The target is a DUF2218 domain-containing protein from Alphaproteobacteria.

Target sequence: MSTIAAKVATPNGGKYVRQVCKHWSHKFEVEVEGDTGKVHFPSAVTTMAGDEEGIAIEITGEDKATLERLTEVVANHIDRFAFREGSLNYEWSWQ

Starting nanobody binder: QVQLQQSGGGLVQAGGSLRLSCAASGRTFSFLSMGWFRQAPGKEREFVGGISTSGDATTYADSVRGRFTISRDDAKATVYLQMNSLKPEDTAVYYCATGRGLLFGGKRSRRTIWGQGTQVTVSS

This is the structural model for those sequences.
């Protein structure tokens, strides 16, 4: 098992987590509590915790190449909801 | 609202071991990233280590790496700090915490939730 994680600075972290989780609930198993969500992809689980300071993202799975692809998927989906802010800065790092 | 209740601690001789516990309530534990901090007299609170929501990733301050181990038990909603090879400089009040970003080396946030603190005293 490996974990890749990122922080994202935004005043709208809770809102984006809720929006992304609602979007993904149509395709995947999603669990939500407050402004924290877990999304169960076929080969990984991501946890996203949001508040008015930003979003903390963890993606855990067995295959590092899959996790790297999922960082792009997760960031792209958040960015769709964050279109009014311009660009968000994702600082991904292996844990 | 998340509440953190600490237990453990006490007086131990140098070279000894202690295990601290921190039970969480008010939110589902598997959603919480957990961390440990400590504060020695006259010093600022410093990061000790953190653990991911899955428990698969841990981070430690250099001063404790190899001697301290963080673990979590989701069935008991509890995070642990196992402290081995204790030194007098480990003497401090230890705090558990939950919040965004604790896995990333202990940057504190206004939204960090703290336990009540547990005294650890290591005698020479």
């Amino acid at each position: 098992m490996s974990t890749i994680a990122a922080k994202v600075a935004t005043p709208n972290g809770g809102k984006y987590v809720r929006q992304v989780c609602k979007h993904w609930s149509h395709k995947f198993e999603v669990e939500v509590e407050g402004d924290t969500g877990k999304v169960h992809f076929p080969s990984a689980v991501t946890t996203m915790a949001g508040d008015e300071e930003g979003i903390a993202i963890e993606i855990t799975g067995e295959d590092k190449a899959t996790l790297e692809r999922l960082t792009e998927v997760v960031a792209n989906h958040i960015d769709r909801f964050a279109f009014r802010e311009g660009s968000l800065n994702y600082e991904w790092s292996w844990q | 609202q998340v509440q953190l209740q600490q237990s453990g601690g006490g007086l131990v001789q140098a070279g000894g071991s202690l295990r601290l516990s921190c039970a969480a309530s008010g939110r589902t534990f598997s959603f919480l990233s957990m961390g440990w901090f400590r504060q020695a007299p006259g010093k600022e609170r410093e990061f000790v280590g953190g653990i991911s929501t899955s428990g698969d990733a841990t981070t430690y301050a250099d001063s404790v790496r190899g001697r301290f181990t963080i673990s979590r038990d989701d069935a008991k909603a509890t995070v642990y700090l196992q402290m081995n090879s204790l030194k007098p400089e480990d003497t401090a009040v230890y705090y558990c915490a939950t919040g965004r970003g604790l896995l990333f080396g202990g940057k504190r946030s206004r939204r960090t939730i703290w336990g009540q603190g547990t005294q650890v005293t290591v005698s020479s």

Every structure and every change in binding described here is a computed prediction, with no measurement to confirm it.

Q: What happens with glycine in place of the binder's Ser30 (CDR1) and isoleucine in place of its Thr53 (CDR2)? Ser30 grazes target Lys38, while Thr53 sits against target Thr47 and Glu58 and hydrogen-bonds to both.

A: The result is a large predicted loss, with no reliable bound structure. Isoleucine lacks threonine's hydroxyl and glycine can loosen a loop, so either may contribute. The starting design remains the template, the best design so far and the one that receives each edit.

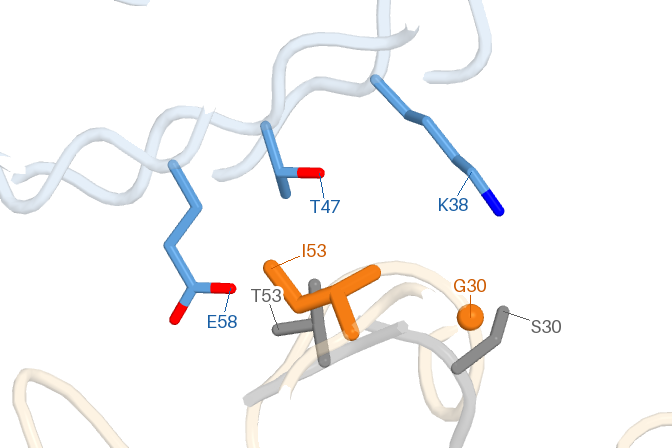
Isoleucine in place of Thr53 and glycine in place of Ser30 near target Lys38, Thr47 and Glu58, with old side chains gray, new ones orange and target residues blue. Only one of the repeated predictions is pictured each time, with dashes for its possible hydrogen bonds; the text follows the consensus of the predictions, so the two can differ.

Q: What about tyrosine in place of Phe31 (CDR1) and arginine in place of Ser54 (CDR2)? Phe31 lies across target strand residues Glu31, Val32, Glu33, Thr36 and Lys38. Ser54 brushes target Thr3, Glu58 and Thr60.

A: The pair is computed to be very unfavorable, and the binder's placement becomes uncertain. Both edits add bulk, so crowding is possible.

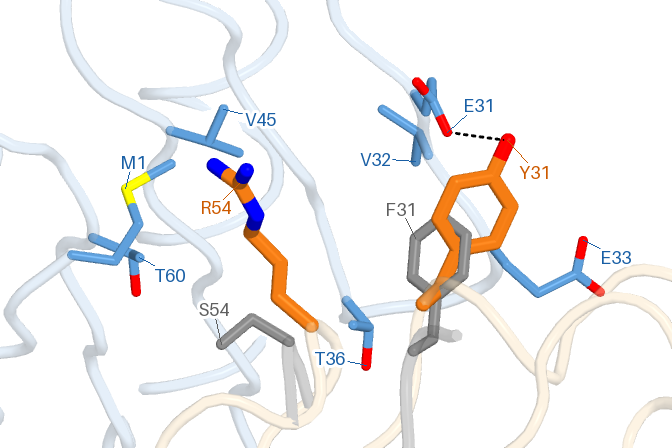
Tyrosine in place of Phe31 and arginine in place of Ser54, with target Glu31, Glu33 and Thr60.

Q: How does tyrosine fare in place of Thr28? This CDR1 threonine hydrogen-bonds to target Glu33 through both backbone and side chain.

A: It is predicted to be very harmful, and no dependable complex emerges. Tyrosine keeps a hydroxyl but probably holds it too far out to make the same bond.

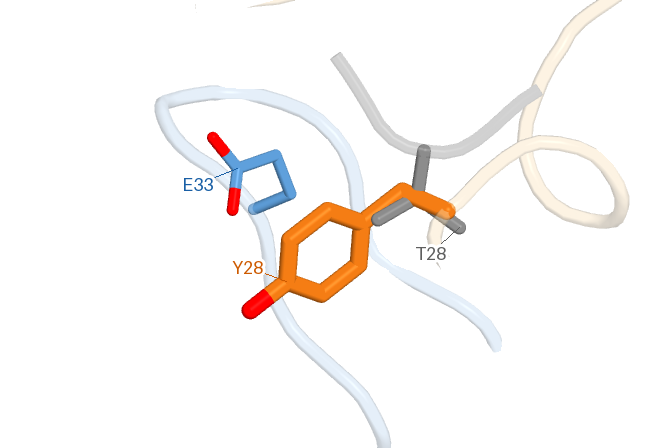
Tyrosine in place of Thr28, beside target Glu33.

Q: What does aspartate do in place of Phe104, a CDR3 residue resting on target Ala5, Ala6 and Lys7?

A: A large predicted loss follows, leaving the binding mode unresolved. Despite the lysine's positive charge, this strand seems to prefer a broad nonpolar ring to a small acid.

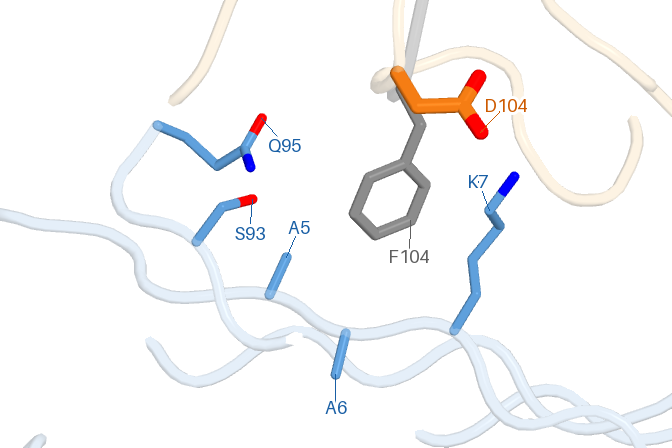
Aspartate in place of Phe104, overlaid on the template's pose near target Ala5, Ala6 and Lys7.

Q: What comes of asparagine in place of Ser33 (CDR1) and glycine in place of Thr53? Ser33 only just reaches target Glu58, one of Thr53's hydrogen-bond partners.

A: This design is computed to be strongly unfavorable and cannot be placed reliably. Glycine removes a bonding side chain, a plausible cost, though asparagine may also matter.

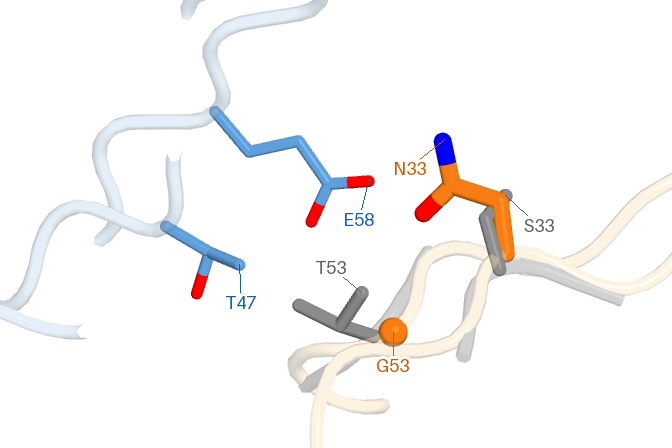
Glycine in place of Thr53 and asparagine in place of Ser33, overlaid on the template's pose near target Thr47 and Glu58.

Q: And tyrosine in place of Thr53, with methionine in place of Ala57? In CDR2, Thr53 bonds to target Thr47 and Glu58, and Ala57 nestles against target Thr3 and Gln95.

A: The predicted loss is large, with no clear bound arrangement. Either larger side chain might hold the loop off the target's strands.

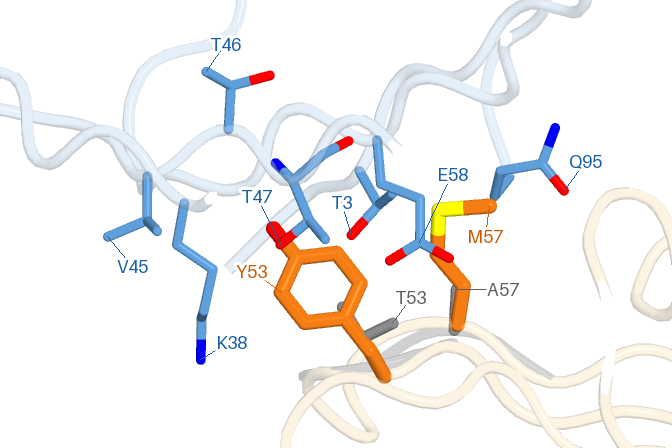
Tyrosine in place of Thr53 and methionine in place of Ala57, overlaid on the template's pose near target Thr3, Thr47, Glu58 and Gln95.

Q: What about leucine in place of Phe31 and serine in place of Thr53? The old residues meet the target around Val32 and Glu58, respectively.

A: Together they are predicted to be very harmful, and the new contacts are uncertain. Leucine stays nonpolar and serine keeps a hydroxyl, which suggests that shape matters at one or both sites.

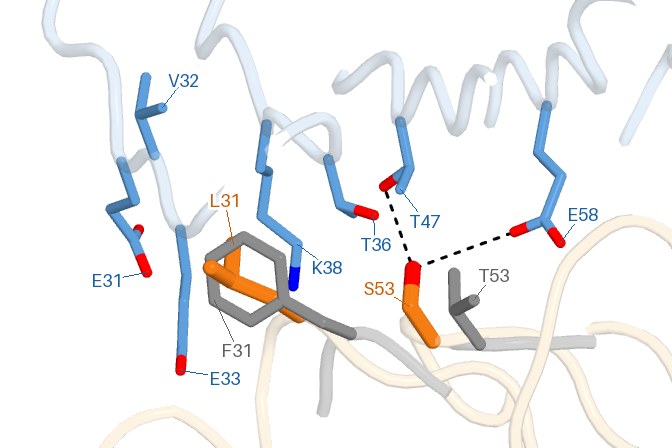
Leucine in place of Phe31 and serine in place of Thr53, with target Val32, Lys38, Thr47 and Glu58.

Q: What follows from leucine in place of Ala57 and valine in place of Phe104? Ala57 touches target Thr3 and Gln95, and Phe104 covers target Ala5 through Lys7.

A: They are computed to be very unfavorable, yielding no trustworthy complex. Leucine may be too large for its site, or valine too small.

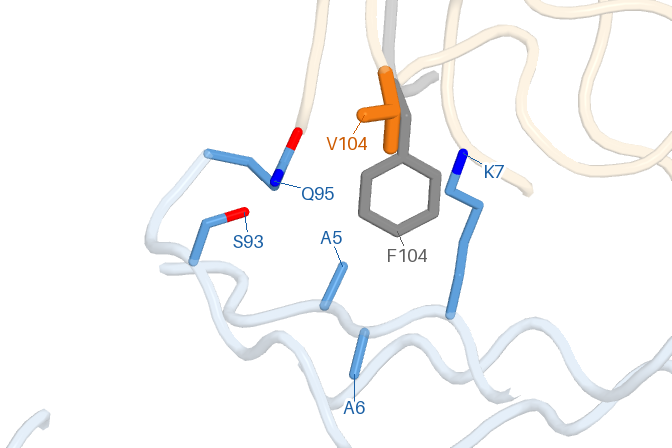
Valine in place of Phe104, overlaid on the template's pose near target Ala5, Ala6 and Lys7.

Q: How does leucine fare in place of Arg100? This CDR3 arginine forms salt bridges with target Asp51 and Glu53 and lies along target Gly54, Ile55 and Ala56.

A: It brings a predicted gain, and this design becomes the template. Leucine gives up the salt bridges and settles against target Ala49, Gly50, Asp51, Gly54 and Ala56. Covering these small residues probably repays the loss, since exposed salt bridges compete with water.

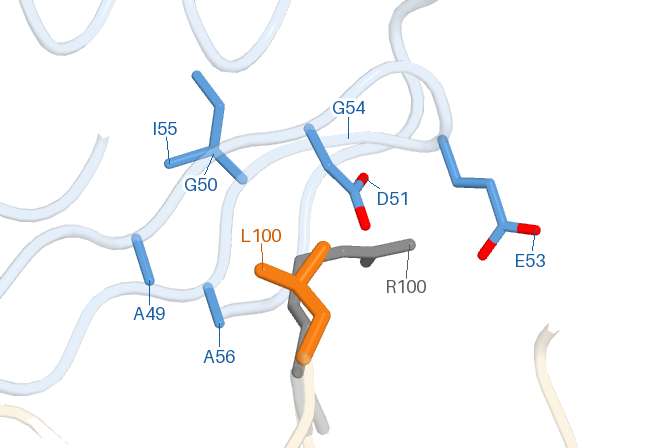
Leucine in place of Arg100, with target Ala49, Gly50, Asp51, Glu53 and Ala56.

Q: What does methionine do in place of Asp56 (CDR2), which touches target Met1 and Thr60 in the template?

A: It is computed to be unfavorable. Methionine touches the same two residues, so the contacts do not explain the result.

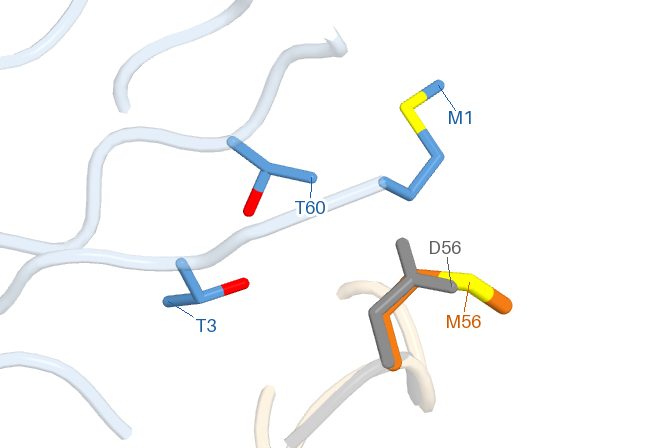
Methionine in place of Asp56, near target Met1, Thr3 and Thr60.

Q: What about serine in place of Thr53 and tyrosine in place of Gly101 (CDR3)? Thr53 bonds to target Thr47 and Glu58, while Gly101 skims target Lys7 and Ala56.

A: The pair gives a large predicted loss. Tyrosine leans on target Lys7 and Ala56 and bonds to the backbone of target Gly54. Serine keeps threonine's hydrogen bonds but loses its packing. Elsewhere, binder Ser54 gains a bond to target Thr60, and binder Thr28 loses its bonds to target Glu33. The missing methyl group may let the binder shift, though this design does not separate the edits.

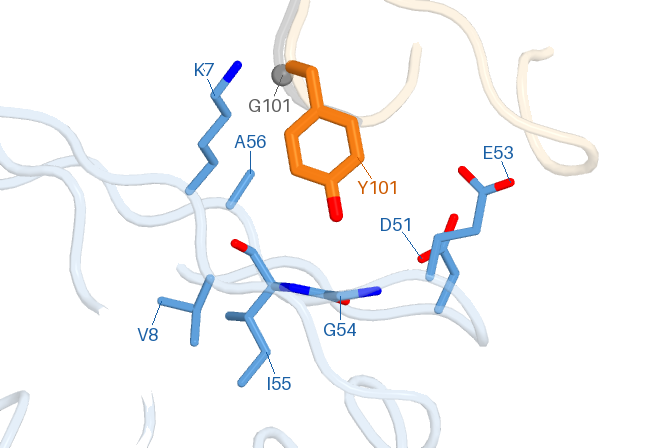
Tyrosine in place of Gly101, with target Lys7, Gly54 and Ala56.

Q: What happens with arginine in place of Leu103, which rests against target Gln95 from CDR3?

A: It is predicted to be very harmful, with no credible bound structure. A long, charged side chain may fit poorly here.

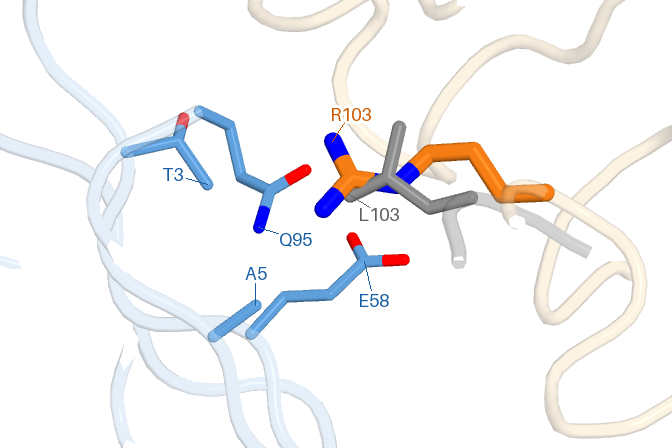
Arginine in place of Leu103, overlaid on the template's pose near target Glu58 and Gln95.

Q: And leucine in place of Ser52, a CDR2 residue in faint contact with target Glu58?

A: The edit is computed to be strongly unfavorable, and the binder's position is unclear. A light contact need not mean spare room, and leucine may crowd the glutamate or distort the loop.

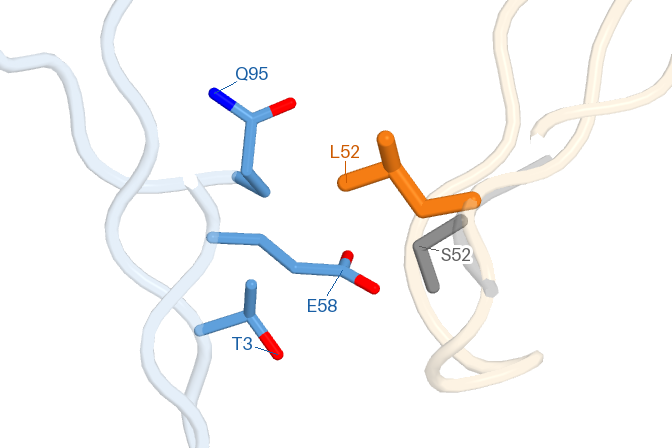
Leucine in place of Ser52, near target Thr3, Glu58 and Gln95.

Q: What comes of tyrosine in place of Phe104 and alanine in place of Arg111, both in CDR3? Phe104 covers target Ala5 through Lys7, while Arg111 touches target Asp51 and forms a salt bridge with target Glu52.

A: A large loss is predicted. Tyrosine leaves the strand and merely brushes target Gln95, and alanine makes no lasting contact. New contacts, including a salt bridge from binder Arg110 to target Asp51, apparently cannot compensate. Either edit could be responsible.

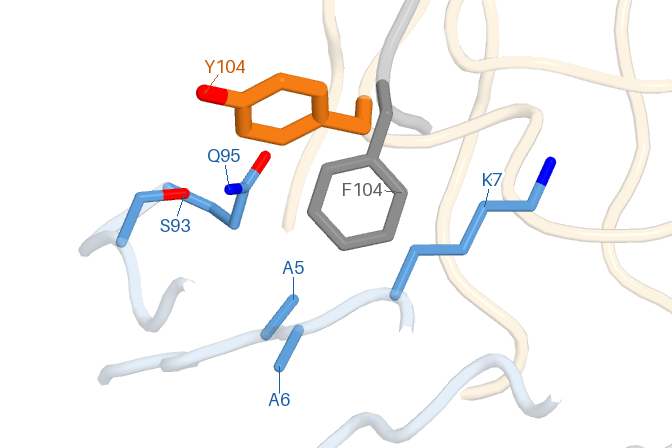
Tyrosine in place of Phe104, with target Ala5, Ala6, Lys7 and Gln95.

Q: How about tyrosine in place of Leu100 and glutamine in place of Leu103? Leu100 covers the patch around target Ala49 and Gly50, and Leu103 meets target Gln95.

A: These edits are predicted to be very harmful. Tyrosine bonds to the backbone of target Ile55 and glutamine to target Glu58, but the packing against Ala49, Gly50 and Gln95 disappears. The new hydrogen bonds seem a poor trade for it.

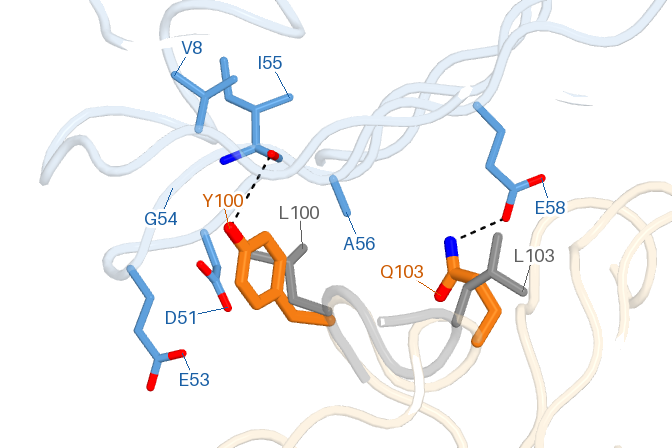
Tyrosine in place of Leu100 and glutamine in place of Leu103, with target Asp51, Ile55 and Glu58.

Q: What does glutamate do in place of Ser30? In the current template, this serine hydrogen-bonds to target Lys38 through both backbone and side chain.

A: The outcome is a predicted loss. Only the backbone bond survives and no salt bridge appears, perhaps because glutamate is too long to meet the lysine well.

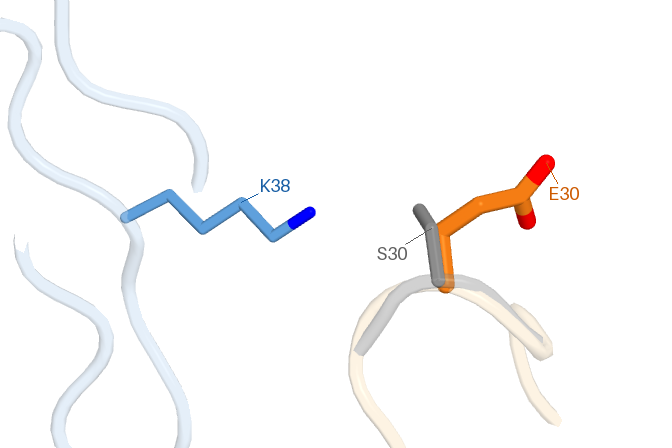
Glutamate in place of Ser30, beside target Lys38.

Q: What happens with tyrosine in place of Gly101 and arginine in place of Lys107, both in CDR3? Gly101 skims target Lys7 and Ala56, and Lys107 has no stable target partner.

A: The pair is computed to be favorable and is carried forward. Tyrosine lies against target Lys7, Asp51 and Ala56, hydrogen-bonding to Asp51 and the backbone of target Gly54. Arginine forms a salt bridge with target Glu53. These additions appear to outweigh some lost packing at binder Thr53, Leu100 and Leu103. The same tyrosine featured in a large predicted loss alongside serine in place of Thr53, so its partner edit seems to matter, and neither edit here earns sole credit.

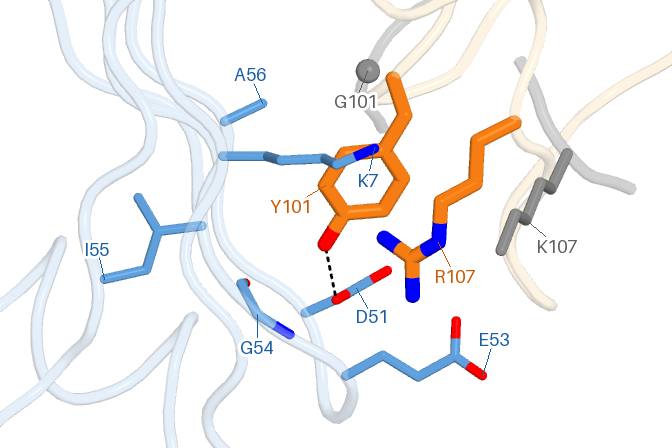
Tyrosine in place of Gly101 and arginine in place of Lys107, with target Lys7, Asp51, Glu53 and Gly54.

The best design overall carries Leu100, Tyr101 and Arg107, with a confidently modelled interface and a large predicted gain over the start.

Final sequence: QVQLQQSGGGLVQAGGSLRLSCAASGRTFSFLSMGWFRQAPGKEREFVGGISTSGDATTYADSVRGRFTISRDDAKATVYLQMNSLKPEDTAVYYCATGLYLLFGGRRSRRTIWGQGTQVTVSS

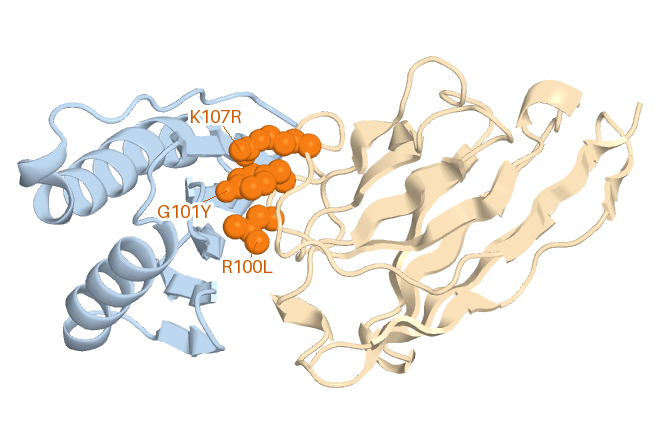
The whole final complex, with the target pale blue, the binder pale orange and side chains that differ from the start as orange spheres.

Along the target's strands, the predictions favor keeping the binder's existing fit. That means short hydroxyl side chains at Thr28, Ser30 and Thr53, facing target Glu33, Lys38 and the Thr47 and Glu58 pair, respectively. It also means phenylalanine rings at binder positions 31 and 104, though the evidence for Phe31 and Thr53 comes only from paired edits.

The predicted gains lie in CDR3, around the target's acidic loop from Asp51 to Glu53. Here the predictions favor leucine at binder position 100 over target Ala49 and Gly50, and binder Tyr101 together with Arg107, while binder Arg111 keeps its salt bridge to target Glu52. On the binder, they argue against bulk at 28 or 52, glutamate at 30, methionine at 56, arginine at 103 and aspartate at 104. A nearby opposite charge or an extra hydrogen bond is not enough when it costs a close fit.